Engineer: A cysteine sits partway along a strand at the binding site of our target, a histidine kinase from Thermodesulfobacteriota.

The target sequence is: MDLFQLREQFSRDGILMCFNGPFSHSIIEEIGIAIRNHLAAENIARMAVQDVFAVYIEMTQNARNYLTRRDISPAEAGSATIVIARRDEFYSVTSGNVILNDDVEQLRTRIDHIKAQAPDELKKLIRQQLRAEVQPGAMGAGIGLMEMAKRASGRLEYSVRPVDGRHSFFTLTAHI

The starting minibinder is: MKKVIVLFELGVEDKNGEEFEAFLFLRVEVPEDATPEEIEEIALDLAKSFSKKEDEDYSIYFKYVSFFFLDDRERR

Structure prediction before any mutation:
């Protein structure tokens, strides 16, 4: 690892926090408490802290739920990553995890659909999804992406990079 | 104030006893005249949140901490 280049990257990108490891409910909560306390100490506006923290929770839960549902262990596909950065008065929260190649197009379609929604339509979609998830047997699509889009004012970005014949690395960034 | 990156190296153990490594980097602001010893104390206080936990899928524990300074030219 080139320490000088690492220092320069953290400075240029305004990185406040980076975690790499397995995502469990306990780890997500413990790291989240540390993030919340750190952001409060930086004299950040209360609403921005709430939005950053909420997006952090949604991103890590989405990654954890996906990896669990597809039975992808840290040993098999590596660890998941989350990064929080600040440039001027804007924040970004970025997550990365492995996904199956078979899931790539469905994921693109869902994120693109959510990004295309106006704020009022997004609120309606969230309400509709909450009602659907209450019913047993419904395939849970999760409202996390829609909540992230709402808090990011619709500024979600994603990338998908091939890793091997079965896996791609999915990255999602919310700008807040 | 000056900025440092604190690196926390963590151990993670699943229910089967399988061990994984985890890393956390945090940017922390410290007084301009803070000594390395004072910065280490600040970092260790932050590490308290990584006390061993034994519920859910994993337990997480603190292994050690290090830090390095950031460039003061971040505003350009």

How do the two meet?

Analyst: The structures and outcomes here all come from computational prediction and evaluation of the interface, not from measurement. That cysteine is the target's Cys18, and the binder's second strand runs alongside it, pairing with the backbone of target Leu16, Cys18 and Asn20. Target helices flank this pairing, presenting Leu6, Arg7 and Phe10 in one patch and Ser26, Ile27 and Glu30 in another. Each trial mutates the template, meaning the best binder so far.

Engineer: The first trial is p.Phe25Ser, in the binder's second strand. What happens?

Analyst: Predicted affinity stays about level. Binder Phe25 lies against target Phe10 and Cys18 and makes a backbone hydrogen bond with Cys18. Serine keeps that bond and the Phe10 contact, trading the packing against Cys18 for a side-chain hydrogen bond to its backbone. The ring appears dispensable.

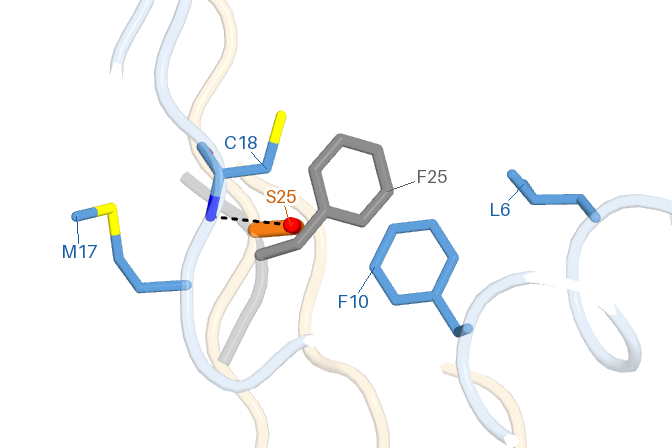
The site of p.Phe25Ser, with the old side chain in gray, the new one in orange and target Leu6, Phe10, Met17 and Cys18 in blue. Throughout, dashed lines are the polar contacts of just the one model drawn; a bond that most other predictions lack is treated as absent in the text.

Engineer: What about p.Phe68Arg, in the fourth strand?

Analyst: The calculation has no real preference. Binder Phe68 rests against target Leu3, Leu6 and Arg7, while arginine finds no lasting partner. Elsewhere the binder lets go of some contacts with target Ser24 and Ile27 and gains others with Glu30, His38 and Glu42, which may compensate.

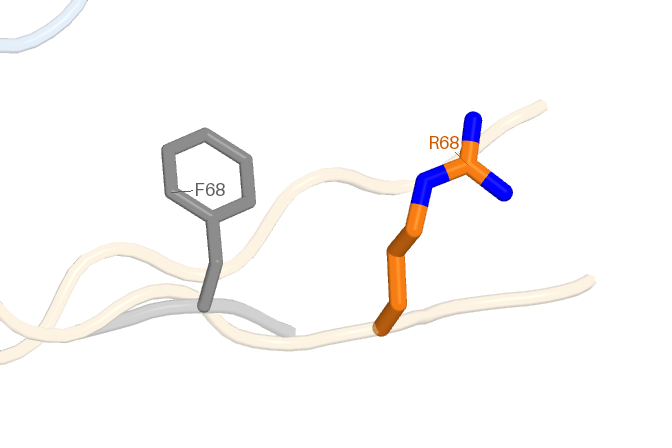
The site of p.Phe68Arg, with the old binder laid onto the new pose and no target residue near enough to draw.

Engineer: And p.Phe25Pro/p.Val28Phe, both in the second strand?

Analyst: Predicted affinity falls sharply, and the binder can no longer be placed reliably. In the template, Phe25 pairs with target Cys18, and Val28 only grazes target His38. Proline lacks the backbone amide hydrogen used in strand pairing, so it is a suspect, but this trial cannot separate the mutations.

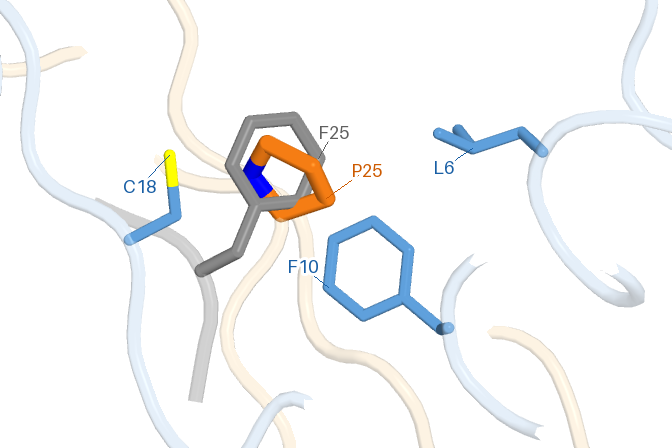
The p.Phe25Pro substitution near target Leu6, Phe10 and Cys18, with the variant laid onto the earlier design's pose.

Engineer: How does p.Lys53His fare, in the third strand?

Analyst: It is neither favored nor disfavored by the calculation. Binder Lys53 lies along target Glu30 and forms a salt bridge with it. Histidine gives that up and merely brushes target Ser26, while binder Asp55 loses its hydrogen bond to that serine. The salt bridge seems to be worth little.

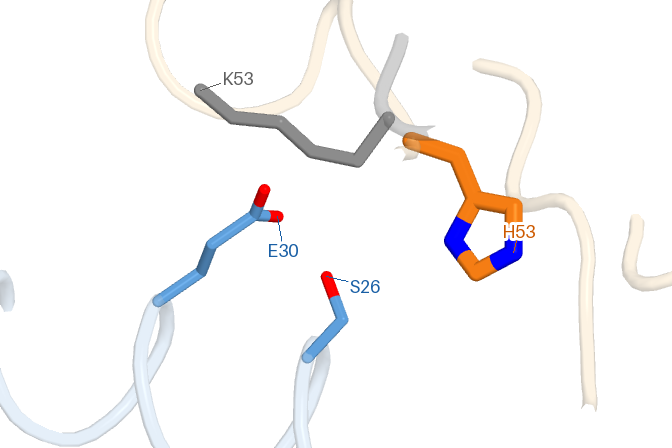
The site of p.Lys53His, with target Ser26 and Glu30.

Engineer: Does reversing a charge with p.Glu29Arg matter?

Analyst: Predicted affinity hardly moves. Binder Glu29, in the second strand, sits near the like charge of target Glu42, and arginine turns that encounter into a salt bridge. Surface charges are screened by water and costly to desolvate, which may be why the better match earns nothing.

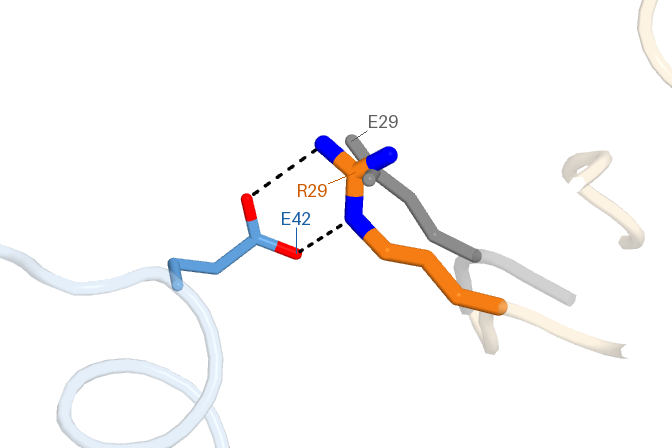
The site of p.Glu29Arg, with target Glu42.

Engineer: What does p.Phe25Tyr do?

Analyst: The calculation rates it on a par with the template. Tyrosine reproduces the phenylalanine's contacts with target Phe10 and Cys18, including the backbone bond. The added hydroxyl apparently fits without contributing.

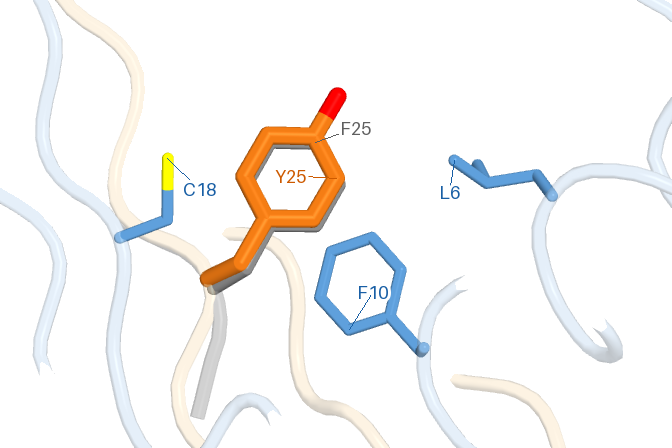
The site of p.Phe25Tyr, with target Leu6, Phe10 and Cys18.

Engineer: Next is p.Phe25Ile/p.Phe50Ile, which also alters the binder's helix.

Analyst: There is no clear change in predicted affinity. Binder Ile25, a branched residue well suited to strands, keeps the Phe10 contact and the backbone bond to target Cys18, though it loses the side-chain contact with Cys18. Binder position 50 stays marginal, skimming target Glu30 instead of Ile31. New contacts elsewhere, including a salt bridge from binder Glu56 to target Arg64, bring no net gain.

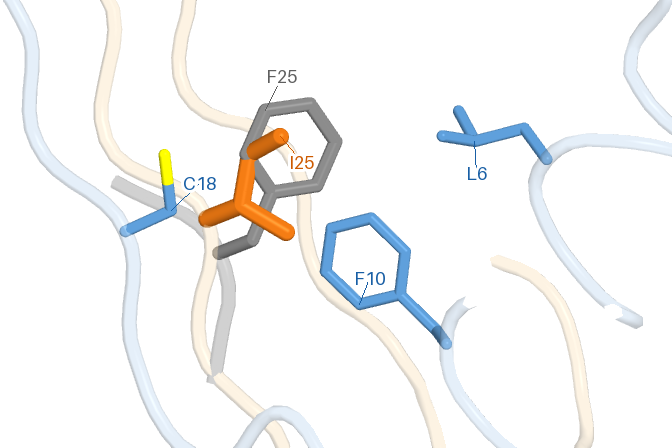
The p.Phe25Ile substitution, with target Leu6, Phe10 and Cys18.

Engineer: What about shortening that loop glutamate, with p.Glu56Asp?

Analyst: The calculation is indifferent. Neither the template's glutamate nor the aspartate holds a persistent contact with the target, and the charge is the same.

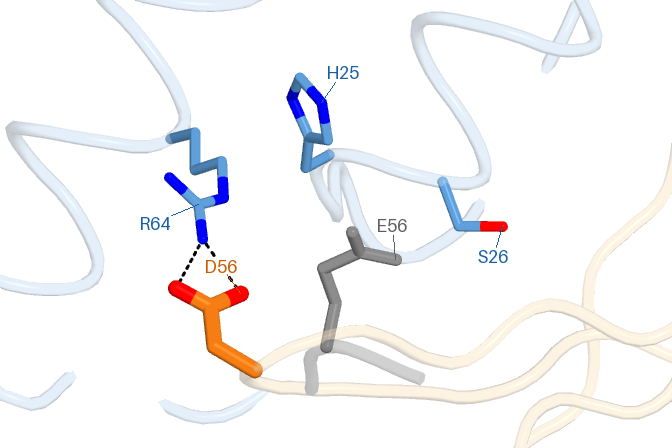
The site of p.Glu56Asp, with target His25, Ser26 and Arg64.

Engineer: And its neighbour in the loop, with p.Asp57Leu?

Analyst: Predicted affinity holds steady. Binder Asp57 forms a salt bridge with target Arg64, which leucine only just reaches. As at position 53, a charge pair can go without evident cost.

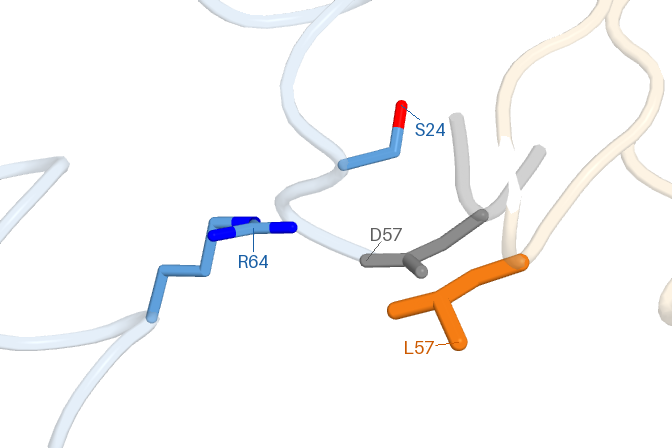
The site of p.Asp57Leu, with target Ser24 and Arg64.

Engineer: How does p.Glu18Asp/p.Leu26Val compare?

Analyst: The pair comes out roughly even in the calculation. Both mutations shorten side chains in the second strand. Binder position 18 loses a faint contact with target Ala75, and position 26 goes from resting on target Met17 to lightly touching Leu16 and Met17. Added contacts from binder Phe25 to target Leu6 and from binder Phe50 to target Glu30 may offset this.

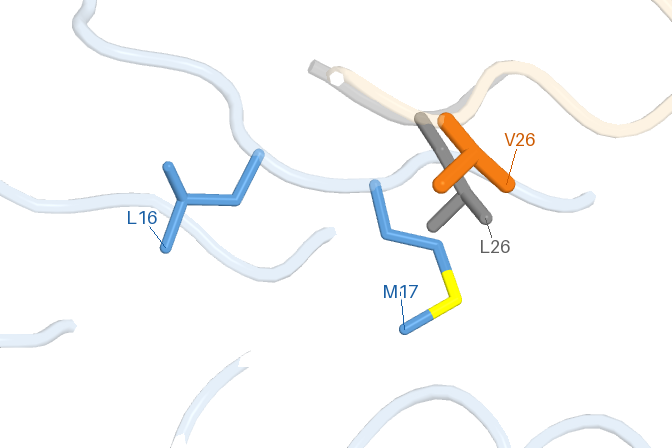
The p.Leu26Val substitution, with target Leu16 and Met17.

Engineer: What happens with p.Phe25Pro alone?

Analyst: It is strongly disfavored by the calculation, and no trustworthy complex emerges. Proline is therefore enough to produce the collapse seen with p.Phe25Pro/p.Val28Phe. Phenylalanine, serine, tyrosine and isoleucine all preserve the backbone bond to target Cys18, so the likely cause is that proline disrupts the strand and its pairing.

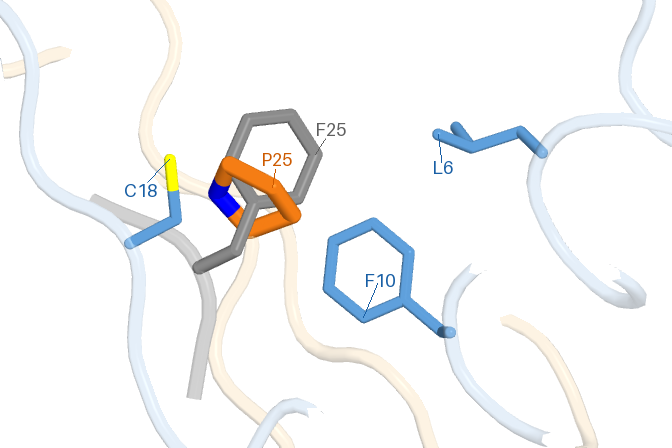
The lone p.Phe25Pro mutation near target Leu6, Phe10 and Cys18, with the variant laid onto the earlier design's pose.

Engineer: Further along that strand, what does p.Arg27Tyr do?

Analyst: Predicted affinity rises, and this variant becomes the template. Binder Arg27 pairs with the backbone of target Leu16, leans on that residue, hydrogen bonds through its own backbone to target His38 and forms a salt bridge with target Glu42. Tyrosine keeps everything except the salt bridge. A rigid ring may suit the nonpolar Leu16 better than a flexible, charged chain, though no new contact accounts for the gain.

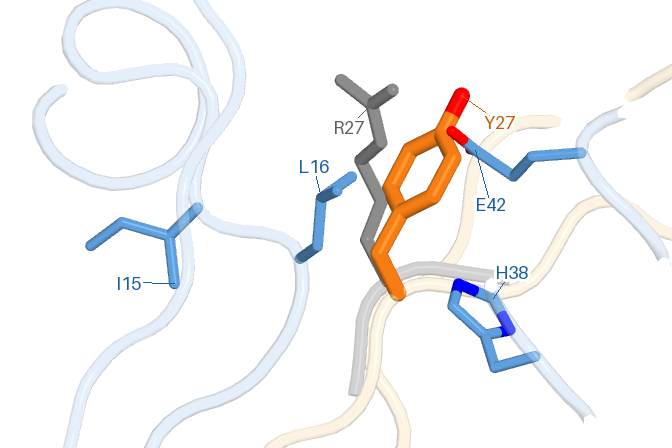
The site of p.Arg27Tyr, with target Ile15, Leu16, His38 and Glu42.

Engineer: On that template, how does p.Phe68Leu fare?

Analyst: Predicted affinity falls, so Phe68 stays. Here the ring touches target Leu6 and Arg7, while leucine reaches only Arg7. Binder Tyr27 also loses its backbone bond to target His38, although binder Val28 and Ser49 gain contacts. Lost packing is an incomplete explanation, since arginine at position 68 gives up more without penalty on the earlier template.

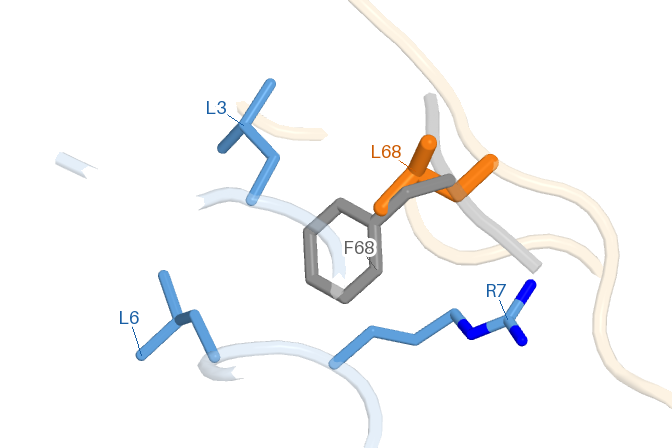
The site of p.Phe68Leu, with target Leu3, Leu6 and Arg7.

Engineer: What about removing a charge with p.Glu18Gln?

Analyst: Predicted affinity is essentially unchanged. Binder Glu18 rests against target Ala75 in this template, and glutamine touches it more lightly. Alanine offers no charged partner, which may explain why the charge matters so little.

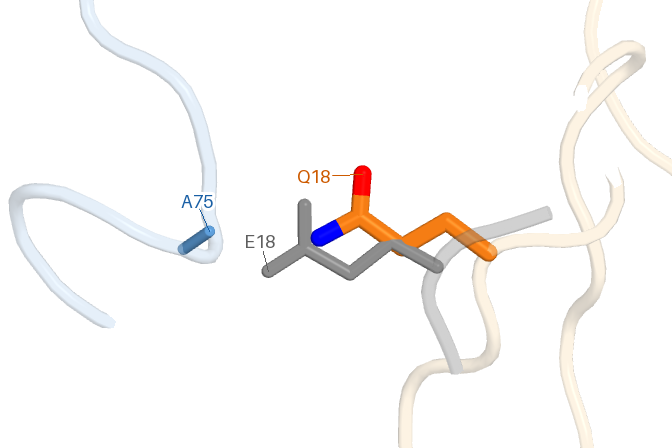
The site of p.Glu18Gln, with target Ala75.

Engineer: Back in the third strand, what comes of p.Lys53Leu?

Analyst: It is favored by the calculation and joins Tyr27 in the template. Lysine engages only target Glu30, whereas leucine gives up the salt bridge and nestles against target Ser26, Ile27 and Glu30. Binder Phe50 also reaches Ile27, while Tyr27 loses its backbone bond to target His38. Histidine sheds the same salt bridge without benefit, so the gain plausibly comes from nonpolar packing against this helix.

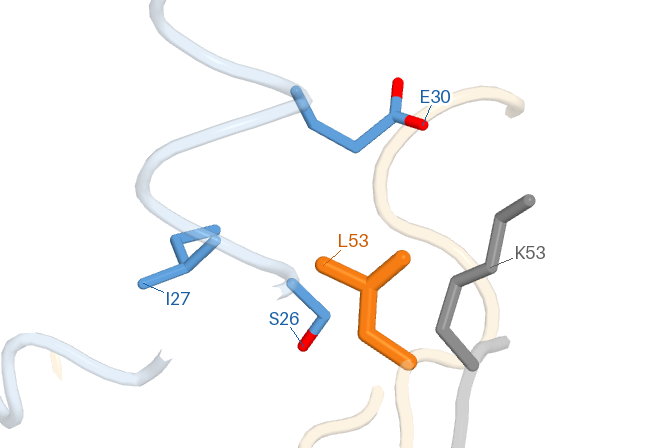
The site of p.Lys53Leu, with target Ser26, Ile27 and Glu30.

Engineer: And p.Val12Leu/p.Lys52Gly, in the first and third strands?

Analyst: Predicted affinity rises, and both mutations are carried forward. In the template, binder Val12 touches target Pro22, and the longer leucine spans Pro22 and Ile27. Position 52 has no stable target contact as lysine or glycine. Binder Asp55 gains a contact with target His25, while binder Phe50 and Tyr58 lose theirs with target Ile27 and Pro74, respectively. Leucine may fill the nonpolar patch better, but glycine could act through backbone flexibility, so neither gets sole credit.

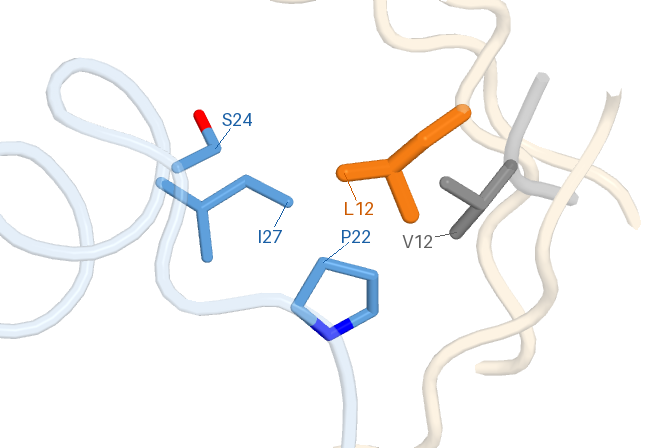
The p.Val12Leu substitution, with target Pro22, Ser24 and Ile27.

Engineer: What is the result of p.Leu10Tyr/p.Phe25Gln?

Analyst: The calculation heavily disfavors the pair and finds no dependable binding arrangement, so the template stands. Binder Leu10, in the first strand, only grazes target Ile27, while Phe25 contacts target Phe10 and Cys18. Tyrosine might crowd the fold or the interface, or glutamine might fit poorly beside Phe10. Since polar serine is tolerated at position 25, polarity alone is unconvincing, and the cause remains open.

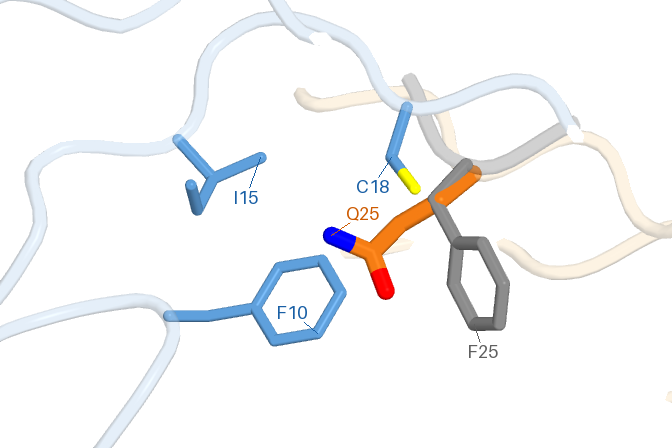
The p.Phe25Gln substitution near target Phe10, Ile15 and Cys18, with the variant laid onto the earlier design's pose.

Engineer: Which design is best overall?

Analyst: The one carrying p.Val12Leu/p.Arg27Tyr/p.Lys52Gly/p.Lys53Leu. Its predicted affinity is far above that of the starting binder, and its interface is modelled with confidence.

Its sequence is: MKKVIVLFELGLEDKNGEEFEAFLFLYVEVPEDATPEEIEEIALDLAKSFSGLEDEDYSIYFKYVSFFFLDDRERR

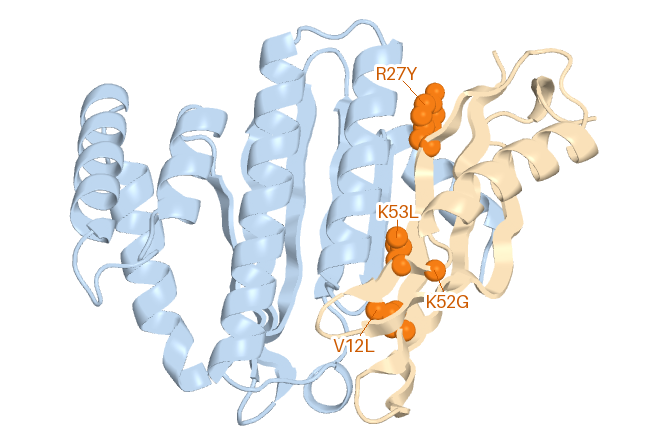
The whole final complex, with the target in pale blue, the binder in pale orange and the side chains that differ from the start as orange spheres.

Engineer: So what does this target want from a binder?

Analyst: The predictions favor an intact strand, with binder positions 23, 25 and 27 pairing with target Asn20, Cys18 and Leu16. Position 25 accepts aromatic, branched or small side chains, but proline should be avoided, as should Gln25 combined with Tyr10. Binder Ala22, Leu24 and Leu26 cover target Phe19 and Met17, and position 27 does better with tyrosine than arginine beside target Leu16 and His38.

Around the strand, the predictions favor nonpolar packing: Leu53 against the target's Ser26, Ile27 and Glu30, and Leu12, tested only with Gly52, against its Pro22 and Ile27. Beside target Leu6 and Arg7, phenylalanine is preferred to leucine at position 68. Salt bridges appear to matter less, since adding one to target Glu42 or removing one from Glu30 or Arg64 does not by itself shift predicted affinity.